# Designing a nanobody against hemerythrin

The target, hemerythrin: MFKWDEKYKIGIWQIDEQHQELFRIAGQAYNLLNETREDKFDDIIEVIKELQRYTVYHFNTEEGFMTEHNYDGFRVQKQQHGEFVNKIYSIEAEQINEDQEDFILGLLCYVSEWLINHILEEDMKMVKLKRLRA

The starting nanobody, numbered sequentially along its chain: QVQLVESGGGLVQAGGSLRLSCAASGFTDPIEYTHWYRQAPGKEREWVAAIRTRIGSTHYADSVKGRFTISRDNAKNTVYLQMNSLKPEDTAVYYCNVDAMSRDGRVRYYWGQGTQVTVSA

Structure prediction before any mutation:
Amino acid sequence: MFKWDEKYKIGIWQIDEQHQELFRIAGQAYNLLNETREDKFDDIIEVIKELQRYTVYHFNTEEGFMTEHNYDGFRVQKQQHGEFVNKIYSIEAEQINEDQEDFILGLLCYVSEWLINHILEEDMKMVKLKRLRA
Amino acid sequence: QVQLVESGGGLVQAGGSLRLSCAASGFTDPIEYTHWYRQAPGKEREWVAAIRTRIGSTHYADSVKGRFTISRDNAKNTVYLQMNSLKPEDTAVYYCNVDAMSRDGRVRYYWGQGTQVTVSA
């Protein structure tokens, strides 16, 4: 989970670096989850908060690139971004109470699948269309 | 009070060199990237170079690759742009820009006042 693959690079250096950073932050939470210490959940929660903040930053970067270049798919991507942000912030409120390990693993699986699919389908589409028109 | 102050601009002949500085002060939030932008009269602002604070990776616009070098002095909280082999088309106001990530979940973007670079033929 959160294993970076060079096929995820879309060719925009800032977006590619931020995608790798998202994988790194989420991977930290996953690695902490596999530890056998009692105090790991406080550390995991702080890493999840970092992931939430970096996600908003990253989406601001992508949306800025899209508006600067008048990308036709901007509205669809902005909606997908908003839905993802709402999801990951809502889960933070729910995870406080019970079954933290299973809940956090479920969140990280969701994040992993969402990121990979978004990169390979939506972000790659943006770059391919621009190349064909060049 | 958060401030970015550019310095090192001036008048130089084509083929010459200048080093710009961007001194950051008053930042309590971590800086993710520092960028240089430039704007020539009557043109849109264009991105020139960036350095990432955490890992030190550097990136350049094609028009300046091999001539410009961005670097950071962590002790002084200062980013530099070494500009070599300057051309008249490099004439512009150069702006420092940072992305800062606050602990309250907001990303803030800061701009300096700019420093003039003029390259004579």

Nothing here comes from an experiment: structures and effects on binding are all computed predictions.

## CDR1 and CDR2 near target E17 and E21

Q: Round 1 tries Y33H/R52L. Binder Y33, in CDR1, rests against target W13, Q14 and Y57 and hydrogen-bonds to E17. Binder R52, in CDR2, forms salt bridges with target E17 and E21. What happens?

A: The variant is predicted to bind far more weakly, and it has no reliable placement on the target. Histidine is shorter than tyrosine and leucine is uncharged, so either could lose its hold on the glutamates. The starting sequence remains the working design.

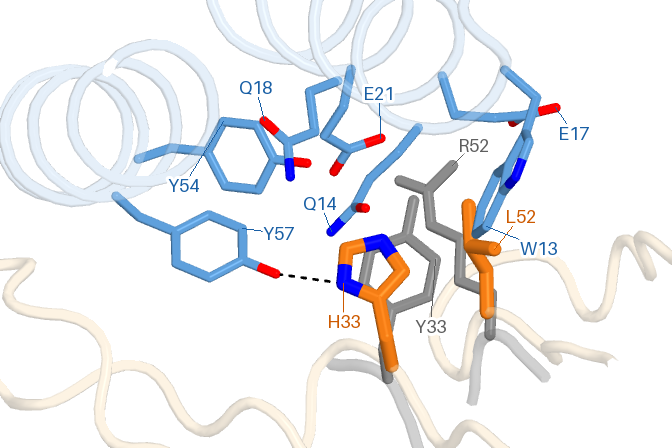
Y33H/R52L near target W13, E17 and E21, with old side chains gray, new ones orange and target residues blue. Dashes in these pictures mark polar contacts in a single prediction; the description keeps to bonds found in a majority of the models.

Q: Round 2 makes R52Y/G105D, replacing that same arginine and a CDR3 glycine that grazes target R53. How does the complex respond?

A: A large destabilization is predicted, so both changes are dropped. Binder Y52 lies against target E17 and E21 and hydrogen-bonds to Y54, while binder D105 reaches target V56 and Y89. These new contacts may be poor compensation for the arginine's salt bridges.

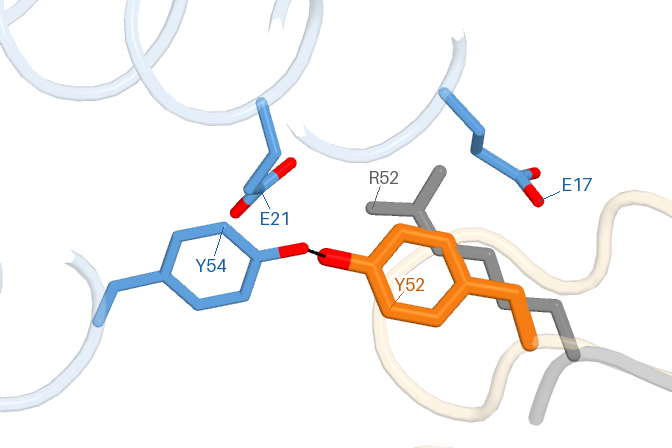
R52Y beside target E17, E21 and Y54.

Q: Binder R54, in CDR2, pairs with target E21 but sits near the like-charged target R24. Binder R103, in CDR3, brushes target R53. What does R54N/R103I do in round 3?

A: Predicted binding is about the same, and the working design stays. Binder N54 has no lasting target contact, so losing an attraction and a repulsion together may roughly cancel.

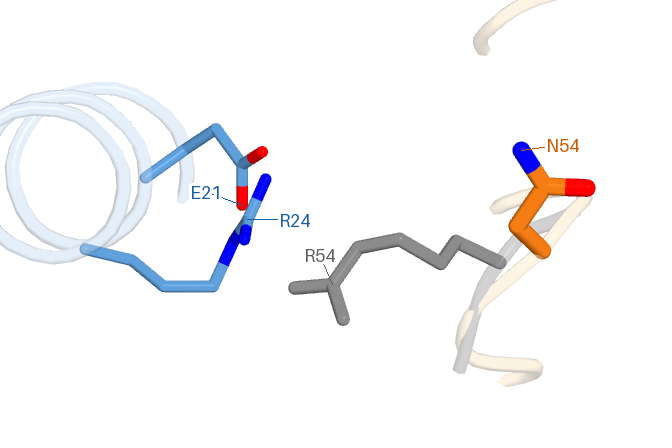
R54N beside target E21 and R24.

Q: Round 4 makes Y33R alone. What follows when arginine replaces the tyrosine that touches target W13 and bonds to the acidic E17?

A: The change is predicted to destabilize the complex severely and is discarded. No dependable binding geometry emerges. A complementary charge apparently cannot stand in for a flat ring with a well-placed hydroxyl.

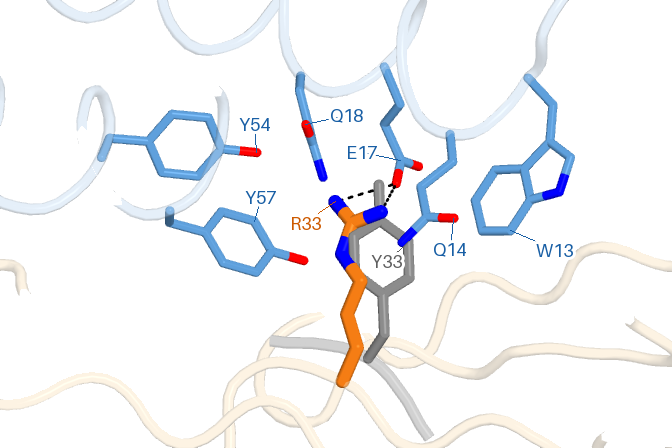
Y33R among target W13, Q14, E17 and Y57.

Q: Round 5 combines Y33R/S57N/D99Y/G105D. Binder Y33 and CDR2's S57 hydrogen-bond to target E17, CDR3's D99 bonds to target Y57, and binder G105 skims target R53. What is the net effect?

A: Far weaker binding is predicted, and nothing carries forward. The nanobody cannot be placed with confidence. Y33R is damaging on its own, so this says little about its companions.

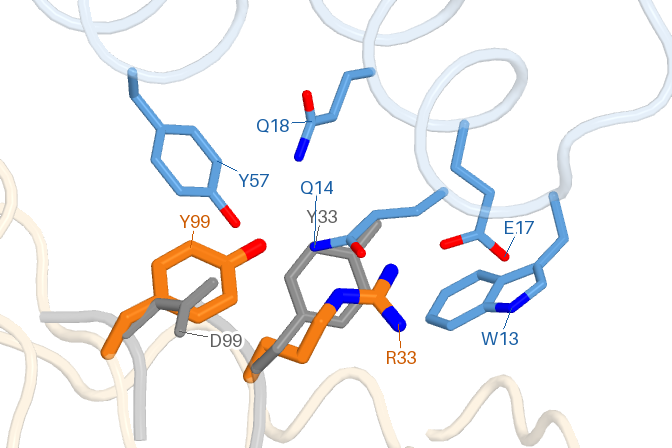
Y33R/D99Y laid onto the earlier design's pose, near target W13, E17 and Y57.

Q: Round 6 tries Y33W/R52N/D99Q/Y109S. The first three positions supply bonds to target E17, E21 and Y57, while CDR3's Y109 lightly touches target Y57 and N60. How does this set fare?

A: It is predicted to bind much more weakly and is set aside. Binder W33 still meets target W13, but hydrogen-bonds to Y57 instead of E17. The other new side chains make little or no contact. Lost polar bonds to the glutamates are a plausible cause.

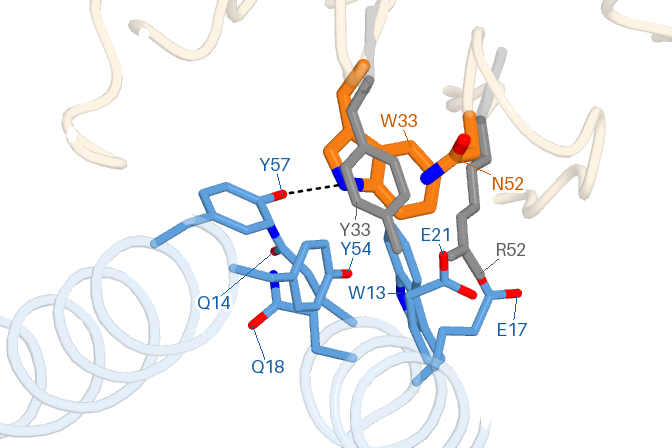
Y33W/R52N near target W13, E17, E21 and Y57.

## The loops facing target R53 and W13

Q: Round 7 makes only R103L, where the binder's arginine has a glancing contact with target R53. Does it matter?

A: The change is predicted to stabilize the complex, and it joins the working design. Leucine also just grazes target R53, and binder D99 loses its hydrogen bond to target Y57, so the contacts do not explain the gain. Relief of charge repulsion is possible; if so, R54N may mask a similar benefit in round 3.

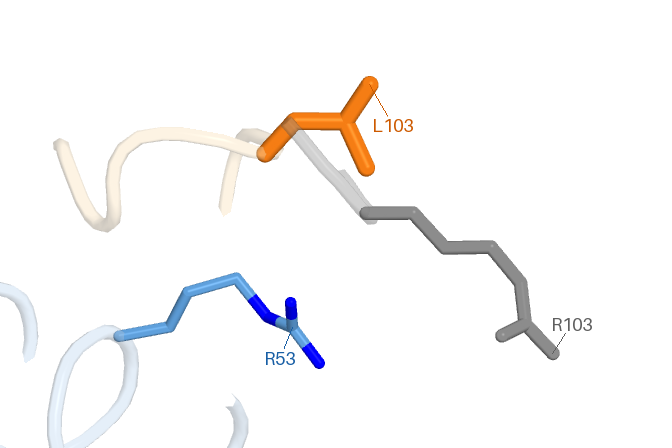
R103L beside target R53.

Q: Binder Y33 now rests on target W13 and Q14 and still bonds to E17. What does Y33I do in round 8?

A: Predicted binding becomes far weaker, so tyrosine stays. Isoleucine keeps only the contact with target W13, and binder R52 loses its salt bridge to target E21. Hydrophobic contact alone seems insufficient here.

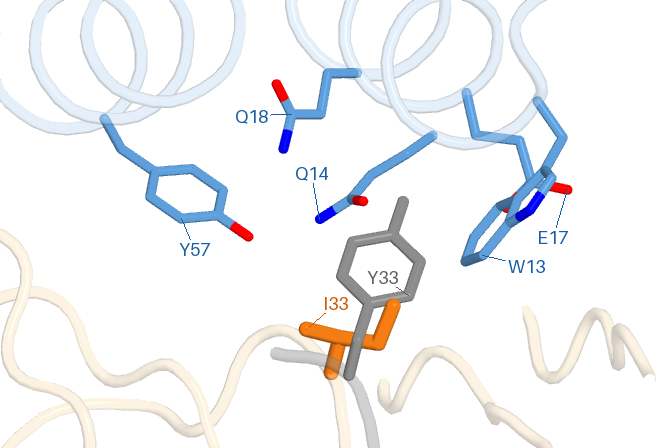
Y33I near target W13, Q14 and E17.

Q: Round 9 tries Y33D at the same site beside target W13 and E17. How does a small acid compare with tyrosine?

A: It is predicted to destabilize the complex greatly and is not kept. No trustworthy pose is found. Aspartate lacks the ring and would probably repel target E17.

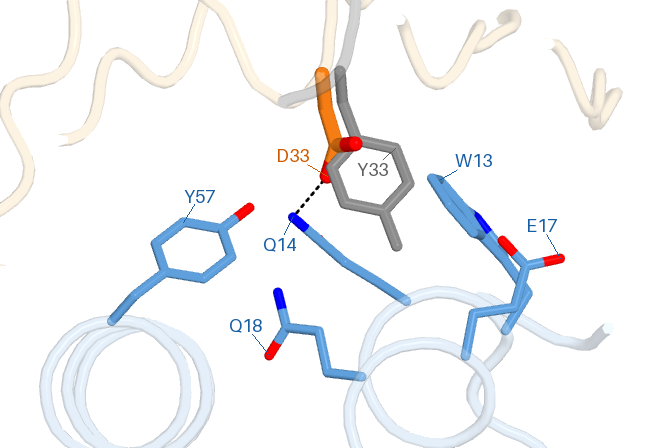
Y33D near target W13, Q14 and E17.

Q: Round 10 makes E32Q/S102A. Binder E32, in CDR1, leans on target Y57, while CDR3's S102 has no persistent contact. What results?

A: The pair is predicted to bind more tightly, and both changes enter the working design. Binder Q32 keeps the old contact, the backbones of binder M101 and A102 hydrogen-bond to target R53, and binder D99 regains its bond to target Y57. CDR3 may sit more snugly, though neither change can be credited alone.

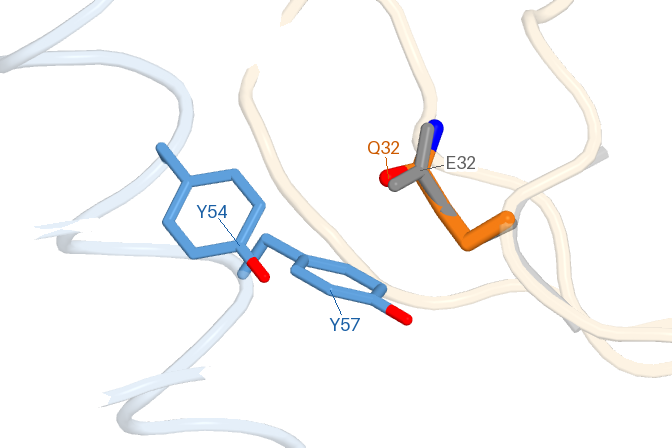
E32Q beside target Y54 and Y57.

Q: Round 11 tries D29Y/Y33R/A50Y/L103R. CDR1's D29 brushes target R53, which the backbone of binder L103 now hydrogen-bonds. Binder Y33 and CDR2's A50 both touch target W13. Where does this lead?

A: The variant is predicted to bind far more weakly and is dropped. Its position on the target is uncertain. Y33R could account for that, although a bulky Y50 might also crowd target W13.

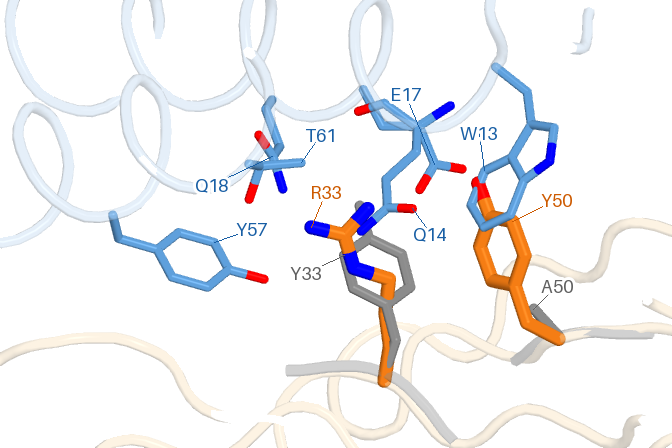
Y33R/A50Y laid onto the earlier design's pose, near target W13, Q14 and E17.

## Along the target helix from R53 to T61

Q: Round 12 makes P30D/D99E/V107I/Y109H. CDR1's P30 grazes target R53. In CDR3, D99 hydrogen-bonds to target Q14 and Y57, V107 lies against target Y57 and N60, and Y109 has no regular partner. What is the effect?

A: Together they are predicted to stabilize the complex, and the working design takes all four. Binder E99 keeps both hydrogen bonds, I107 extends its packing to target T61, and the backbone of binder G105 bonds to target N60. Binder D30 and H109 remain peripheral. Isoleucine's extra carbon may cover the helix better, but its contribution is not isolated.

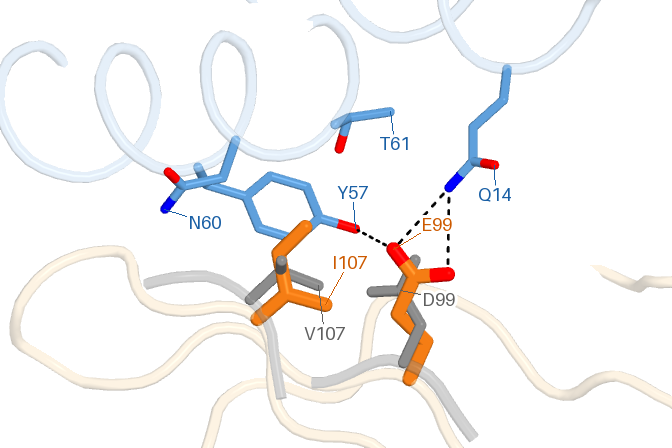
D99E/V107I with target Q14, Y57, N60 and T61.

Q: Binder D30 only skims target R53. What happens when round 13 removes its charge with D30L?

A: Predicted stability is essentially unchanged, and D30 stays. Leucine makes the same marginal contact. Binder M101 and A102 lose their backbone bonds to target R53, which suggests those bonds are not decisive.

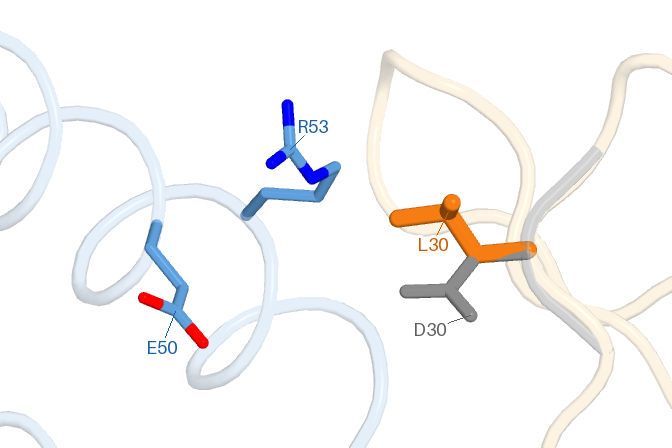
D30L near target E50 and R53.

Q: Round 14 tries E99L/M101H. Binder E99 bonds to target Q14 and Y57, and binder M101 nestles against target R53, Y54 and Y57. How does binding respond?

A: It is predicted to become much weaker, so neither change is adopted. There is no reliable pose to inspect. Leucine cannot make glutamate's hydrogen bonds, and histidine may fit less well than flexible methionine.

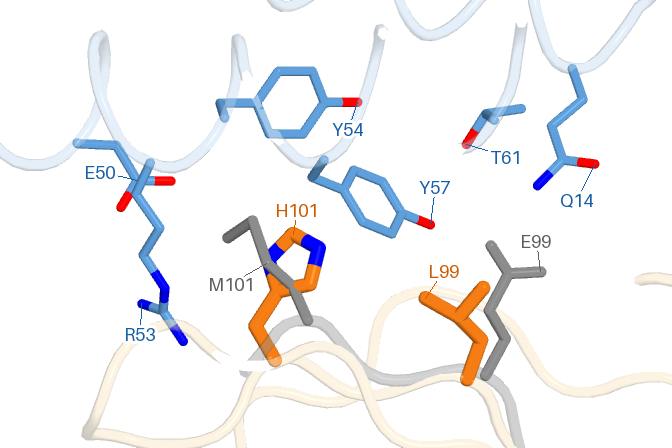
E99L/M101H laid onto the earlier design's pose, near target Q14, R53, Y54 and Y57.

Q: Round 15 makes E99I/A100K, changing the same partner of target Q14 and Y57 along with a neighbor that just reaches Y57. What follows?

A: A strong destabilization is predicted, and the working design is retained. Again the geometry is unresolved. Losing the polar group at binder position 99 is a likely factor, though the long, charged lysine could also interfere.

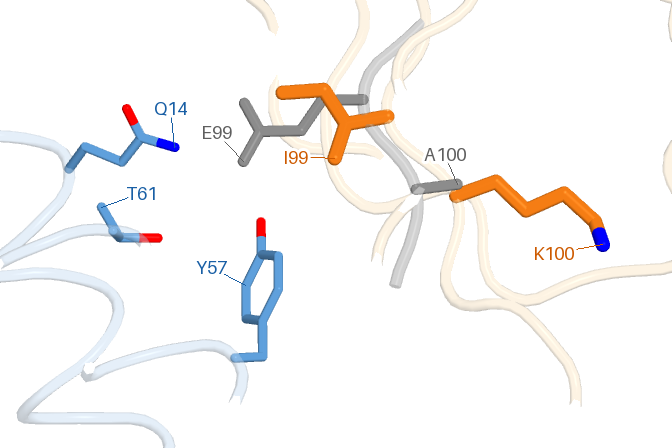
E99I/A100K laid onto the earlier design's pose, near target Q14, Y57 and T61.

Q: Round 16 tries T34I/A102L. CDR1's T34 makes no sustained target contact, and binder A102 bonds to target R53 through its backbone. What do larger hydrophobic side chains do?

A: They leave predicted binding about level and are not carried forward. Binder I34 gains no contact, while L102 keeps the backbone bond, which probably depends little on the side chain.

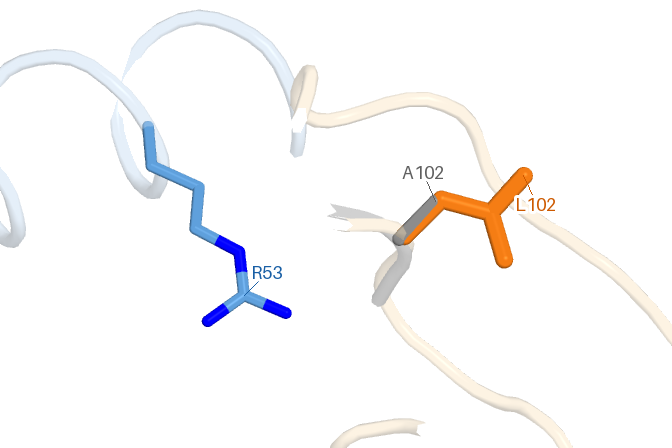
A102L beside target R53.

Q: Round 17 makes R52Y/G105E. Binder R52 bridges target E17 and E21, and the backbone of binder G105 hydrogen-bonds to target Y57 and N60. How does the pair fare?

A: It is predicted to bind far more weakly and is rejected. Binder Y52 bonds to target Y54 and binder E105 to target Y89, but the old salt bridges and backbone bonds disappear. As in round 2, both positions change together, so either may be responsible.

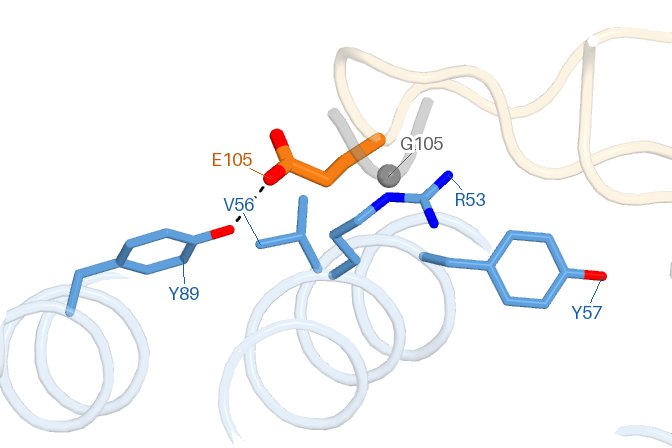
G105E near target R53, V56, Y57 and Y89.

## The whole interface

The best design overall comes from round 12. It carries P30D/E32Q/D99E/S102A/R103L/V107I/Y109H and is predicted to bind far more tightly than the starting nanobody, with a confidently modelled interface.

Its sequence: QVQLVESGGGLVQAGGSLRLSCAASGFTDDIQYTHWYRQAPGKEREWVAAIRTRIGSTHYADSVKGRFTISRDNAKNTVYLQMNSLKPEDTAVYYCNVEAMALDGRIRHYWGQGTQVTVSA

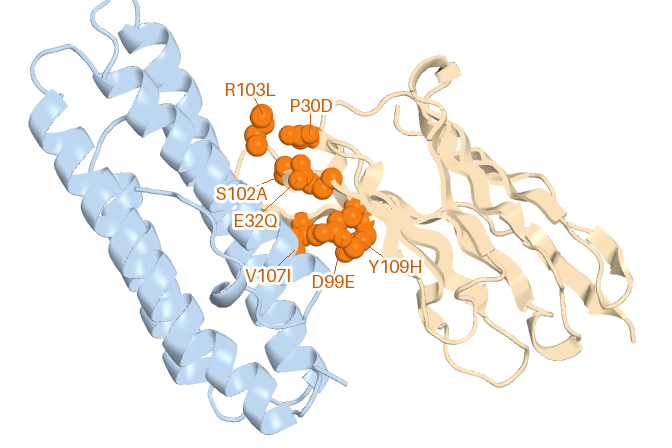
The whole final complex, with the target pale blue, the binder pale orange and side chains that differ from the start as orange spheres.

Around target W13 and E17, the predictions favor tyrosine at binder position 33, where it supplies both ring packing and a hydrogen bond. Binder A50, H59 and framework W47 also cover target W13, while binder S57 and H59 bond to target E17. A positive side chain at binder position 52 appears to suit target E17 and E21, although it is never changed alone.

Along the helix bearing target Y57, the favored binder has a hydrogen-bonding acid at 99, hydrophobic side chains at 101 and 107, and glycine at 105 with its backbone against the target. These preferences come from combined changes. A single change supports leucine over arginine at binder position 103, near target R53. Binder positions 30, 34 and 102 appear more tolerant.

The predictions argue most directly against replacing binder Y33. They also disfavor combinations that remove binder R52, strip the acid from position 99 or put an acid at 105, even when new contacts appear in exchange.